Engineer: The target is a DUF1292 domain-containing protein.

Target sequence: MTEYSREDLKWTDSLRLAFGAHVELEEENGKSHPYDLLAEFEVKGQQYAVLRSSLRPYDEVELLRVLPGSEGQIMPELVTIDDDDEWENISELYDECTLPIDED

Starting binder: PKKYYIKVDMSKPKDSPEELIEKIEIRYERIKQSSGEARGALISIFLYLVVMLITAIKNELENN

Predicted starting complex, target first:
């Protein structure tokens, strides 16, 4: 839990290169909403993405895990992080690596 | 957990076959350097690019 440091976060571009910076995400209810892909990174073998609603750009960003496609699907899955410790640790690490030095 | 899927139009690749080949090569090198669940996610993206390449080639041949 307290083992994460800035060096553990590695910026990636796999989603951006494949799908672009502006994507539509389809939810389980079948509705699609546009999002901006703000960042992607890997921490200790886990892939994450940070997205912001294009329709509501002032809403809190979404931090999602990027998983392999499930059975029969080639598309990756983006899923919410149910583990509160994981969510907090990864969110704090992302914030540390993106915040200006003179702003805490 | 809540699941999201990126919505794509697989019938209309935006990239040329040549651009897709380059992207596929870059992704393959990234997969070789990855491990764990992150590797699985990269493989999914790689497979998507391969499908897009096949579709782009097919579209190009149908227009000739």
């Amino acid at each position: 839990m307290t083992e994460y440091s800035r060096e553990d976060l590695k910026w990636t571009d796999s989603l951006r290169l494949a799908f672009g910076a502006h994507v539509e995400l389809e939810e389980e209810n079948g509705k699609s909403h546009p999002y901006d892909l703000l960042a992607e990174f890997e921490v200790k073998g886990q892939q994450y993405a940070v997205l912001r609603s294009s329709l509501r750009p002032y809403d809190e960003v979404e931090l999602l895990r990027v998983l392999p496609g499930s059975e029969g699907q080639i598309m990756p899955e983006l899923v919410t992080i149910d583990d509160d410790d994981e969510w907090e640790n990864i969110s704090e690490l992302y914030d540390e690596c993106t915040l200006p030095i003179d702003e805490d | 957990p809540k699941k999201y899927y990126i919505k794509v139009d697989m019938s209309k690749p935006k990239d040329s076959p040549e651009e897709l080949i380059e992207k596929i090569e870059i992704r393959y090198e990234r997969i070789k350097q990855s491990s764990g669940e992150a590797r699985g996610a990269l493989i999914s993206i790689f497979l998507y690019l391969v499908v897009m390449l096949i579709t782009a080639i097919k579209n190009e041949l149908e227009n000739n």

Analyst: All structures and binding effects here are predictions, not measurements, and may be mistaken.

Engineer: What do the binder mutations K3H, K7N and L42T do?

Analyst: Predicted binding is about the same, so the starting design remains the baseline. In the first strand, H3 trades a salt bridge with target E77 for a hydrogen bond and reaches target V79. N7 preserves the backbone pairing with target E24, while T42, like leucine, only grazes target S14.

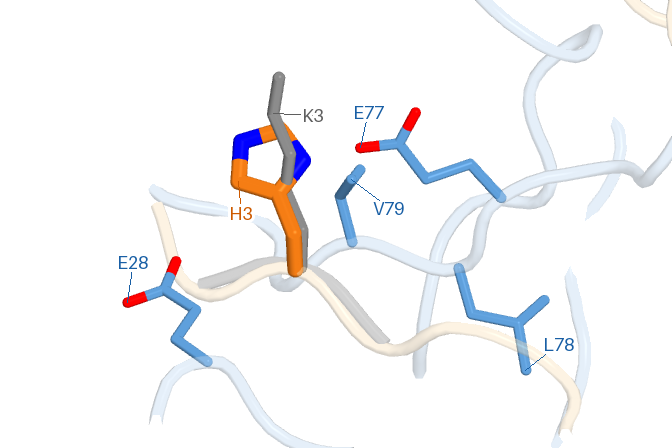
K3H beside target E28, E77 and V79, with the old side chain gray, the new one orange and target residues blue. Here and below, any dashes link polar atoms that lie close in one sampled model; the text counts only contacts that most of the models share.

Engineer: What about P1R with A41I?

Analyst: The predicted effect is neutral. R1 rests against target D82 as proline does. In the second helix, the larger I41 adds target Q47 and P68 to its contacts, but binder R27 loses its salt bridge to target D13. Gains and losses may cancel.

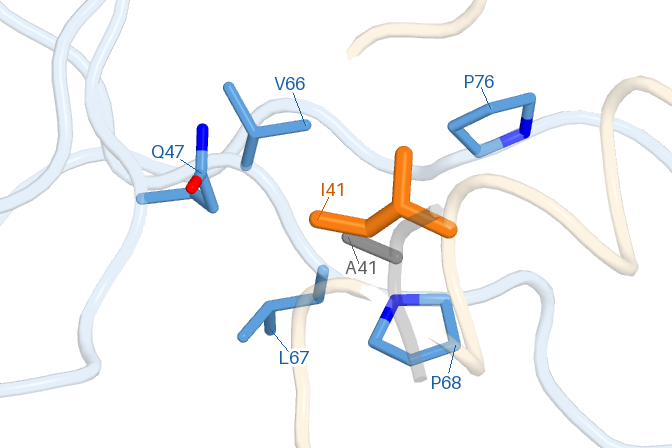
A41I with target Q47, V66, L67 and P68.

Engineer: And K3M, V8A and A38I?

Analyst: Predicted binding is weaker. Uncharged M3 cannot form the salt bridge to target E77, and the shorter A8 withdraws from target F19 and M75. I38 keeps its neighbors but loses a backbone hydrogen bond to target G45, perhaps because its branched side chain needs more room. Any of these could contribute.

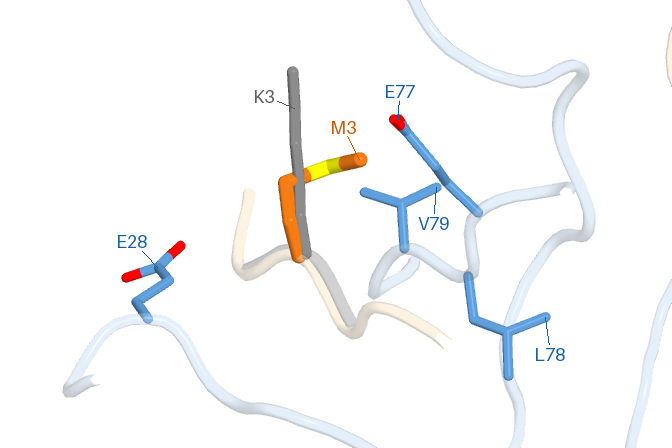
K3M with target E28, E77 and V79.

Engineer: How does the variant with Y4E, R27P and A41G fare?

Analyst: Predicted binding hardly changes. E4 gives up hydrophobic contact with target L64 and L78 and puts negative charge near target E27 and E62. P27 has no stable contact with the target, and G41 only brushes it. These losses do not explain the neutral outcome.

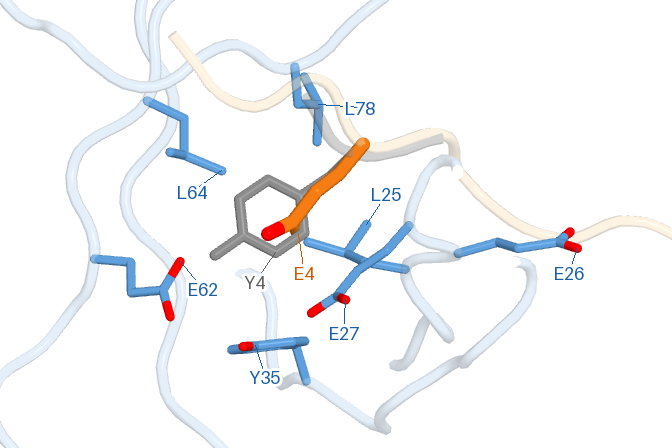
Y4E among target L25, E27, E62, L64 and L78.

Engineer: What happens with K7S, E37F and S44M?

Analyst: The predicted effect is strongly negative, and the binder cannot be placed reliably. In the baseline, K7 pairs with the backbone of target E24, E37 lies against target Q46 and L67, and S44 hydrogen-bonds to target G69. Bulkier residues at 37 and 44 might crowd that surface, but the cause is uncertain.

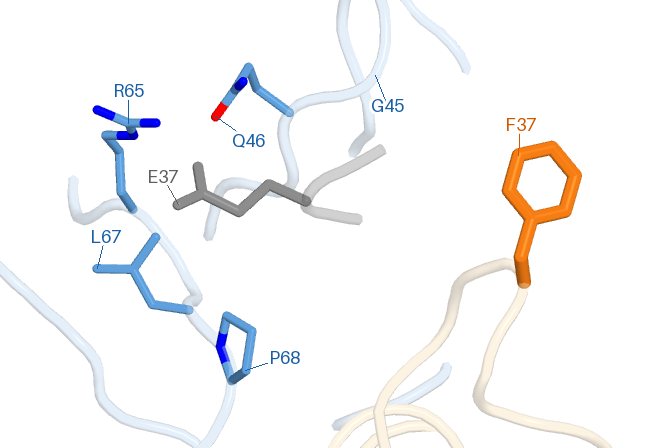
E37F laid onto the earlier design's pose, near target Q46, L67 and P68.

Engineer: What does K2V do alone?

Analyst: It leaves predicted binding essentially level. Valine loses the salt bridge to target E27 but retains the backbone hydrogen bonds to target T80, suggesting that the main chain matters more here than the charge.

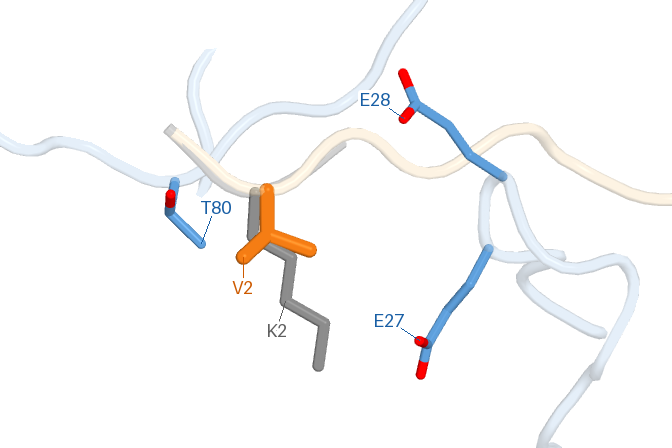
K2V with target E27, E28 and T80.

Engineer: How about Y4G, I6Y and Y48W?

Analyst: Predicted binding is much weaker. The pose shifts: Y6 takes over Y4's site against target L25, E27, L64 and L78, while G4 pairs with target T80, as though the strand slips by two residues. Binder P1 and K2 lose contacts. W48 touches more of the target than tyrosine does, but its own effect cannot be separated.

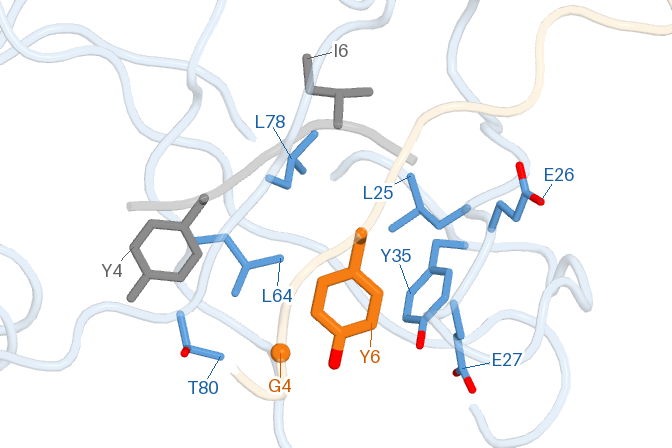
I6Y and Y4G near target L25, L64, L78 and T80, with the old binder laid onto the new pose.

Engineer: And Y5L with Y48H?

Analyst: This pair has a negative predicted effect. L5 still pairs with the backbone of target E26 but has no hydroxyl for bonding to target E77. The smaller, more polar H48 keeps target F19 and M75 but loses A18, so it may cover this hydrophobic patch less well.

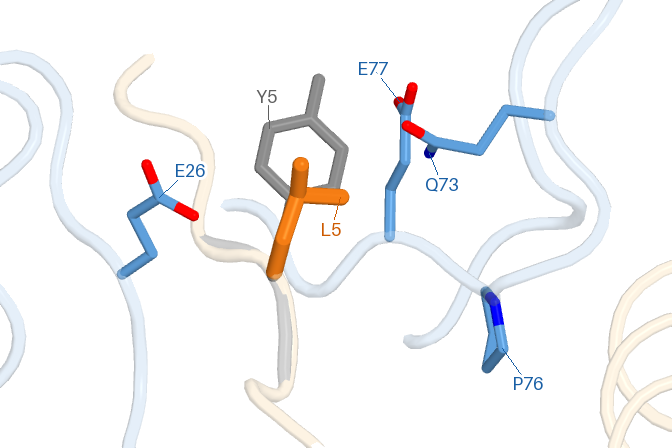
Y5L with target E26, Q73, P76 and E77.

Engineer: What comes of G40F?

Analyst: There is no appreciable change in predicted binding. The ring settles against target P68, which glycine scarcely reaches, while binder E37 loses contact with target L67. There seems to be room for bulk here, with little reward.

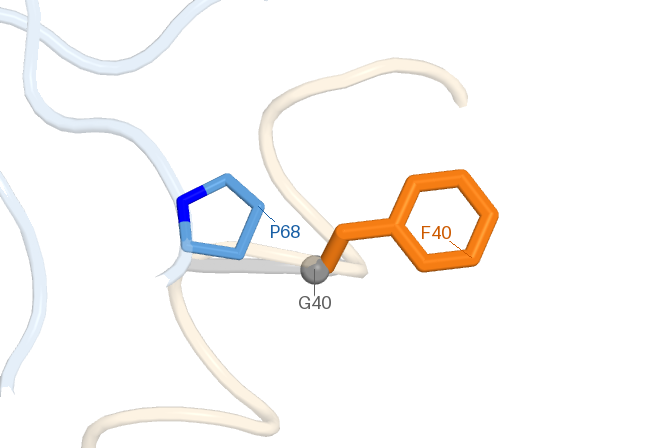
G40F beside target P68.

Engineer: What about P1N and V51Y?

Analyst: Their predicted effect is neutral, so the baseline is still the starting design. N1 adds hydrogen bonds with target T80 and D82, which may be worth little at a chain end where water competes. Y51 meets target I74 just as valine does.

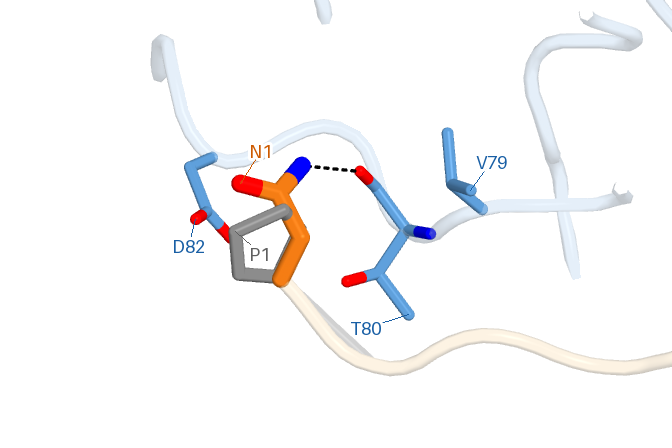
P1N with target V79, T80 and D82.

Engineer: How do K3N and A38I fare together?

Analyst: Predicted binding is far weaker, with no dependable pose to inspect. Asparagine lacks the charge for K3's salt bridge to target E77, and isoleucine adds bulk where A38 nestles against target E42, G45 and Q46. Both A38I variants lose ground, but both also alter position 3.

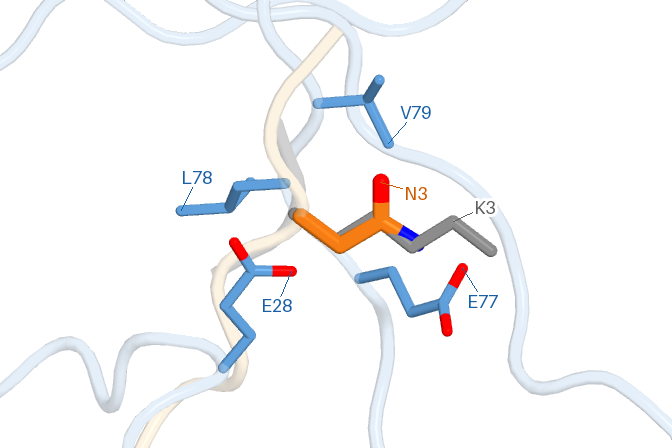
K3N with target E28, E77 and V79.

Engineer: What do K3R, I26K and R27V do?

Analyst: Predicted binding is much stronger, and this variant becomes the baseline. R3 forms salt bridges with both target E28 and E77, a good chemical match for its broad charged group. In the first helix, the long K26 leans on target L17, while V27 gives up arginine's salt bridge to target D13 and only skims L17. No single mutation can take the credit.

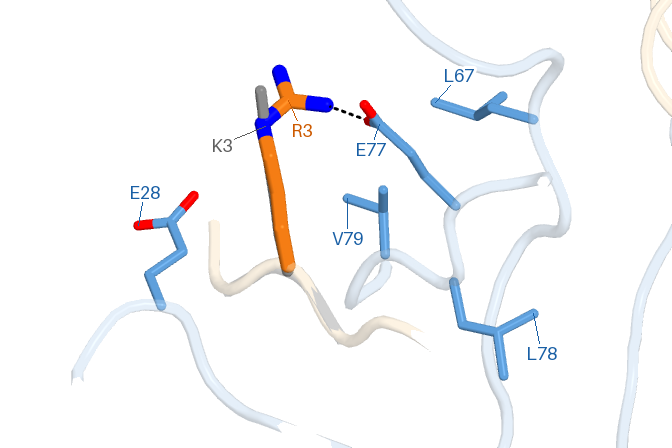
K3R with target E28, E77 and V79.

Engineer: On that baseline, what about G40L and L42Y?

Analyst: Predicted binding stays about level, so neither is kept. L40 touches target P68, and Y42 hydrogen-bonds to target E42 and Q47. Binder R30 meanwhile loses its salt bridge to target D13, possibly offsetting those additions.

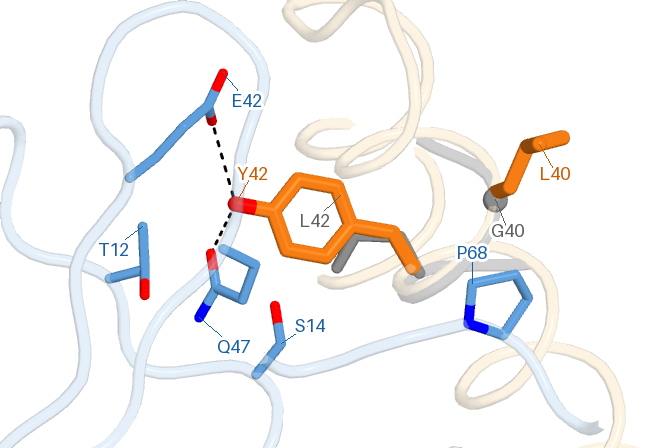
L42Y and G40L with target S14, E42, Q47 and P68.

Engineer: And R3K with R30H?

Analyst: The predicted effect is positive, and both enter the baseline. The restored K3 touches target E28 and V79 without either of arginine's salt bridges. H30 sits against target T12 and replaces the salt bridge to target D13 with a hydrogen bond, while binder S35 gains a bond to target E42. Compact histidine may fit this loop better, though the mutations are not separated.

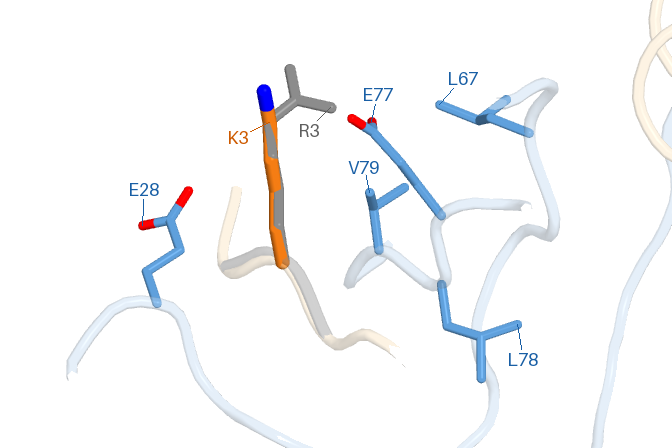
R3K with target E28, E77 and V79.

Engineer: What does L42H do?

Analyst: It makes predicted binding stronger and is carried forward. Where leucine makes only glancing contact, histidine hydrogen-bonds to target S14 and Q47 and rests against T12. Binder H30 also gains contacts with target D13 and S14. Polarity alone seems insufficient, since the variants with threonine or tyrosine here are neutral. Histidine's reach and geometry may suit the site, although those variants differ elsewhere too.

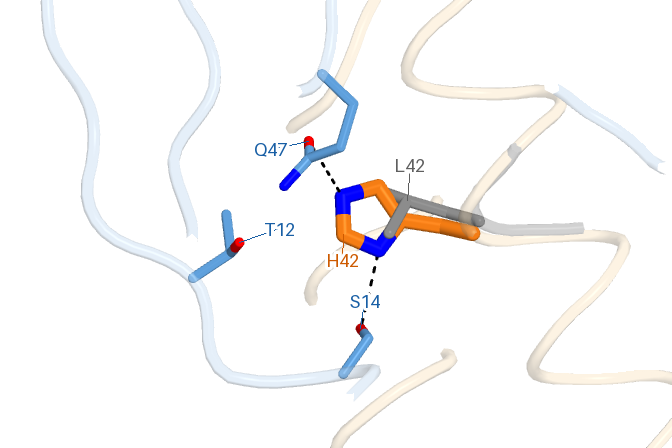
L42H with target T12, S14 and Q47.

Engineer: How about Y4E, A38N and Y48L?

Analyst: The predicted effect is large and negative, so the baseline stands. E4 again leaves target L64 and L78 and sits near like charges. N38 bonds to target Q46 but loses the backbone bond to G45, and L48 exchanges target A18 for I74. Since Y4E also appears in a neutral variant, the other mutations are plausible contributors.

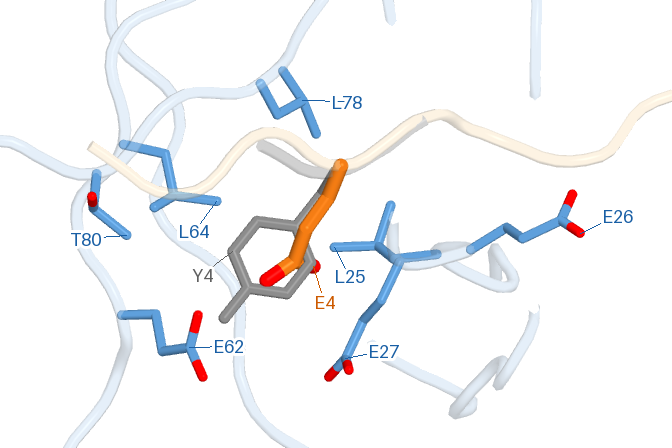
Y4E near target L25, E27, E62, L64 and L78.

Engineer: Which design is best overall?

Analyst: The one carrying I26K, R27V, R30H and L42H, with lysine back at position 3. Its predicted binding is much stronger than the starting design's, and its interface is modelled with confidence.

Final binder: PKKYYIKVDMSKPKDSPEELIEKIEKVYEHIKQSSGEARGAHISIFLYLVVMLITAIKNELENN

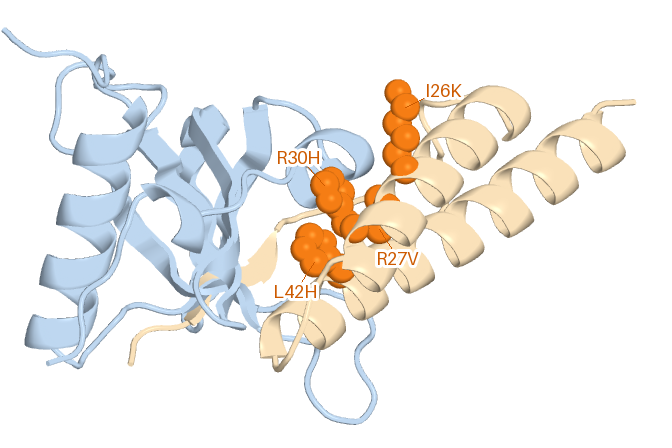
The final complex, with the target pale blue, the binder pale orange and side chains that differ from the start as orange spheres.

Engineer: What does this target want from a binder?

Analyst: The predictions favor backbone pairing from binder positions 2, 4, 5 and 7 to target T80, L78, E26 and E24, with a positive side chain at 3 near target E77. Hydrophobic I6, V8 and Y48 on the binder cover target F19, and binder I45 lies against target L15 and P76.

The retained mutations gather around target residues 12 to 17. The favored combination is lysine at binder position 26, valine at 27 and hydrogen-bonding histidines at 30 and 42, with only H42's benefit isolated.

The predictions also favor keeping a small alanine at binder position 38 and tyrosine at 48. Every variant replacing either has weaker predicted binding, though always alongside other mutations. They argue against shifting the strand's pairing and, less certainly, against bulky residues at 37 and 44. Extra bulk at 40, 41 or 51 brings no evident predicted gain.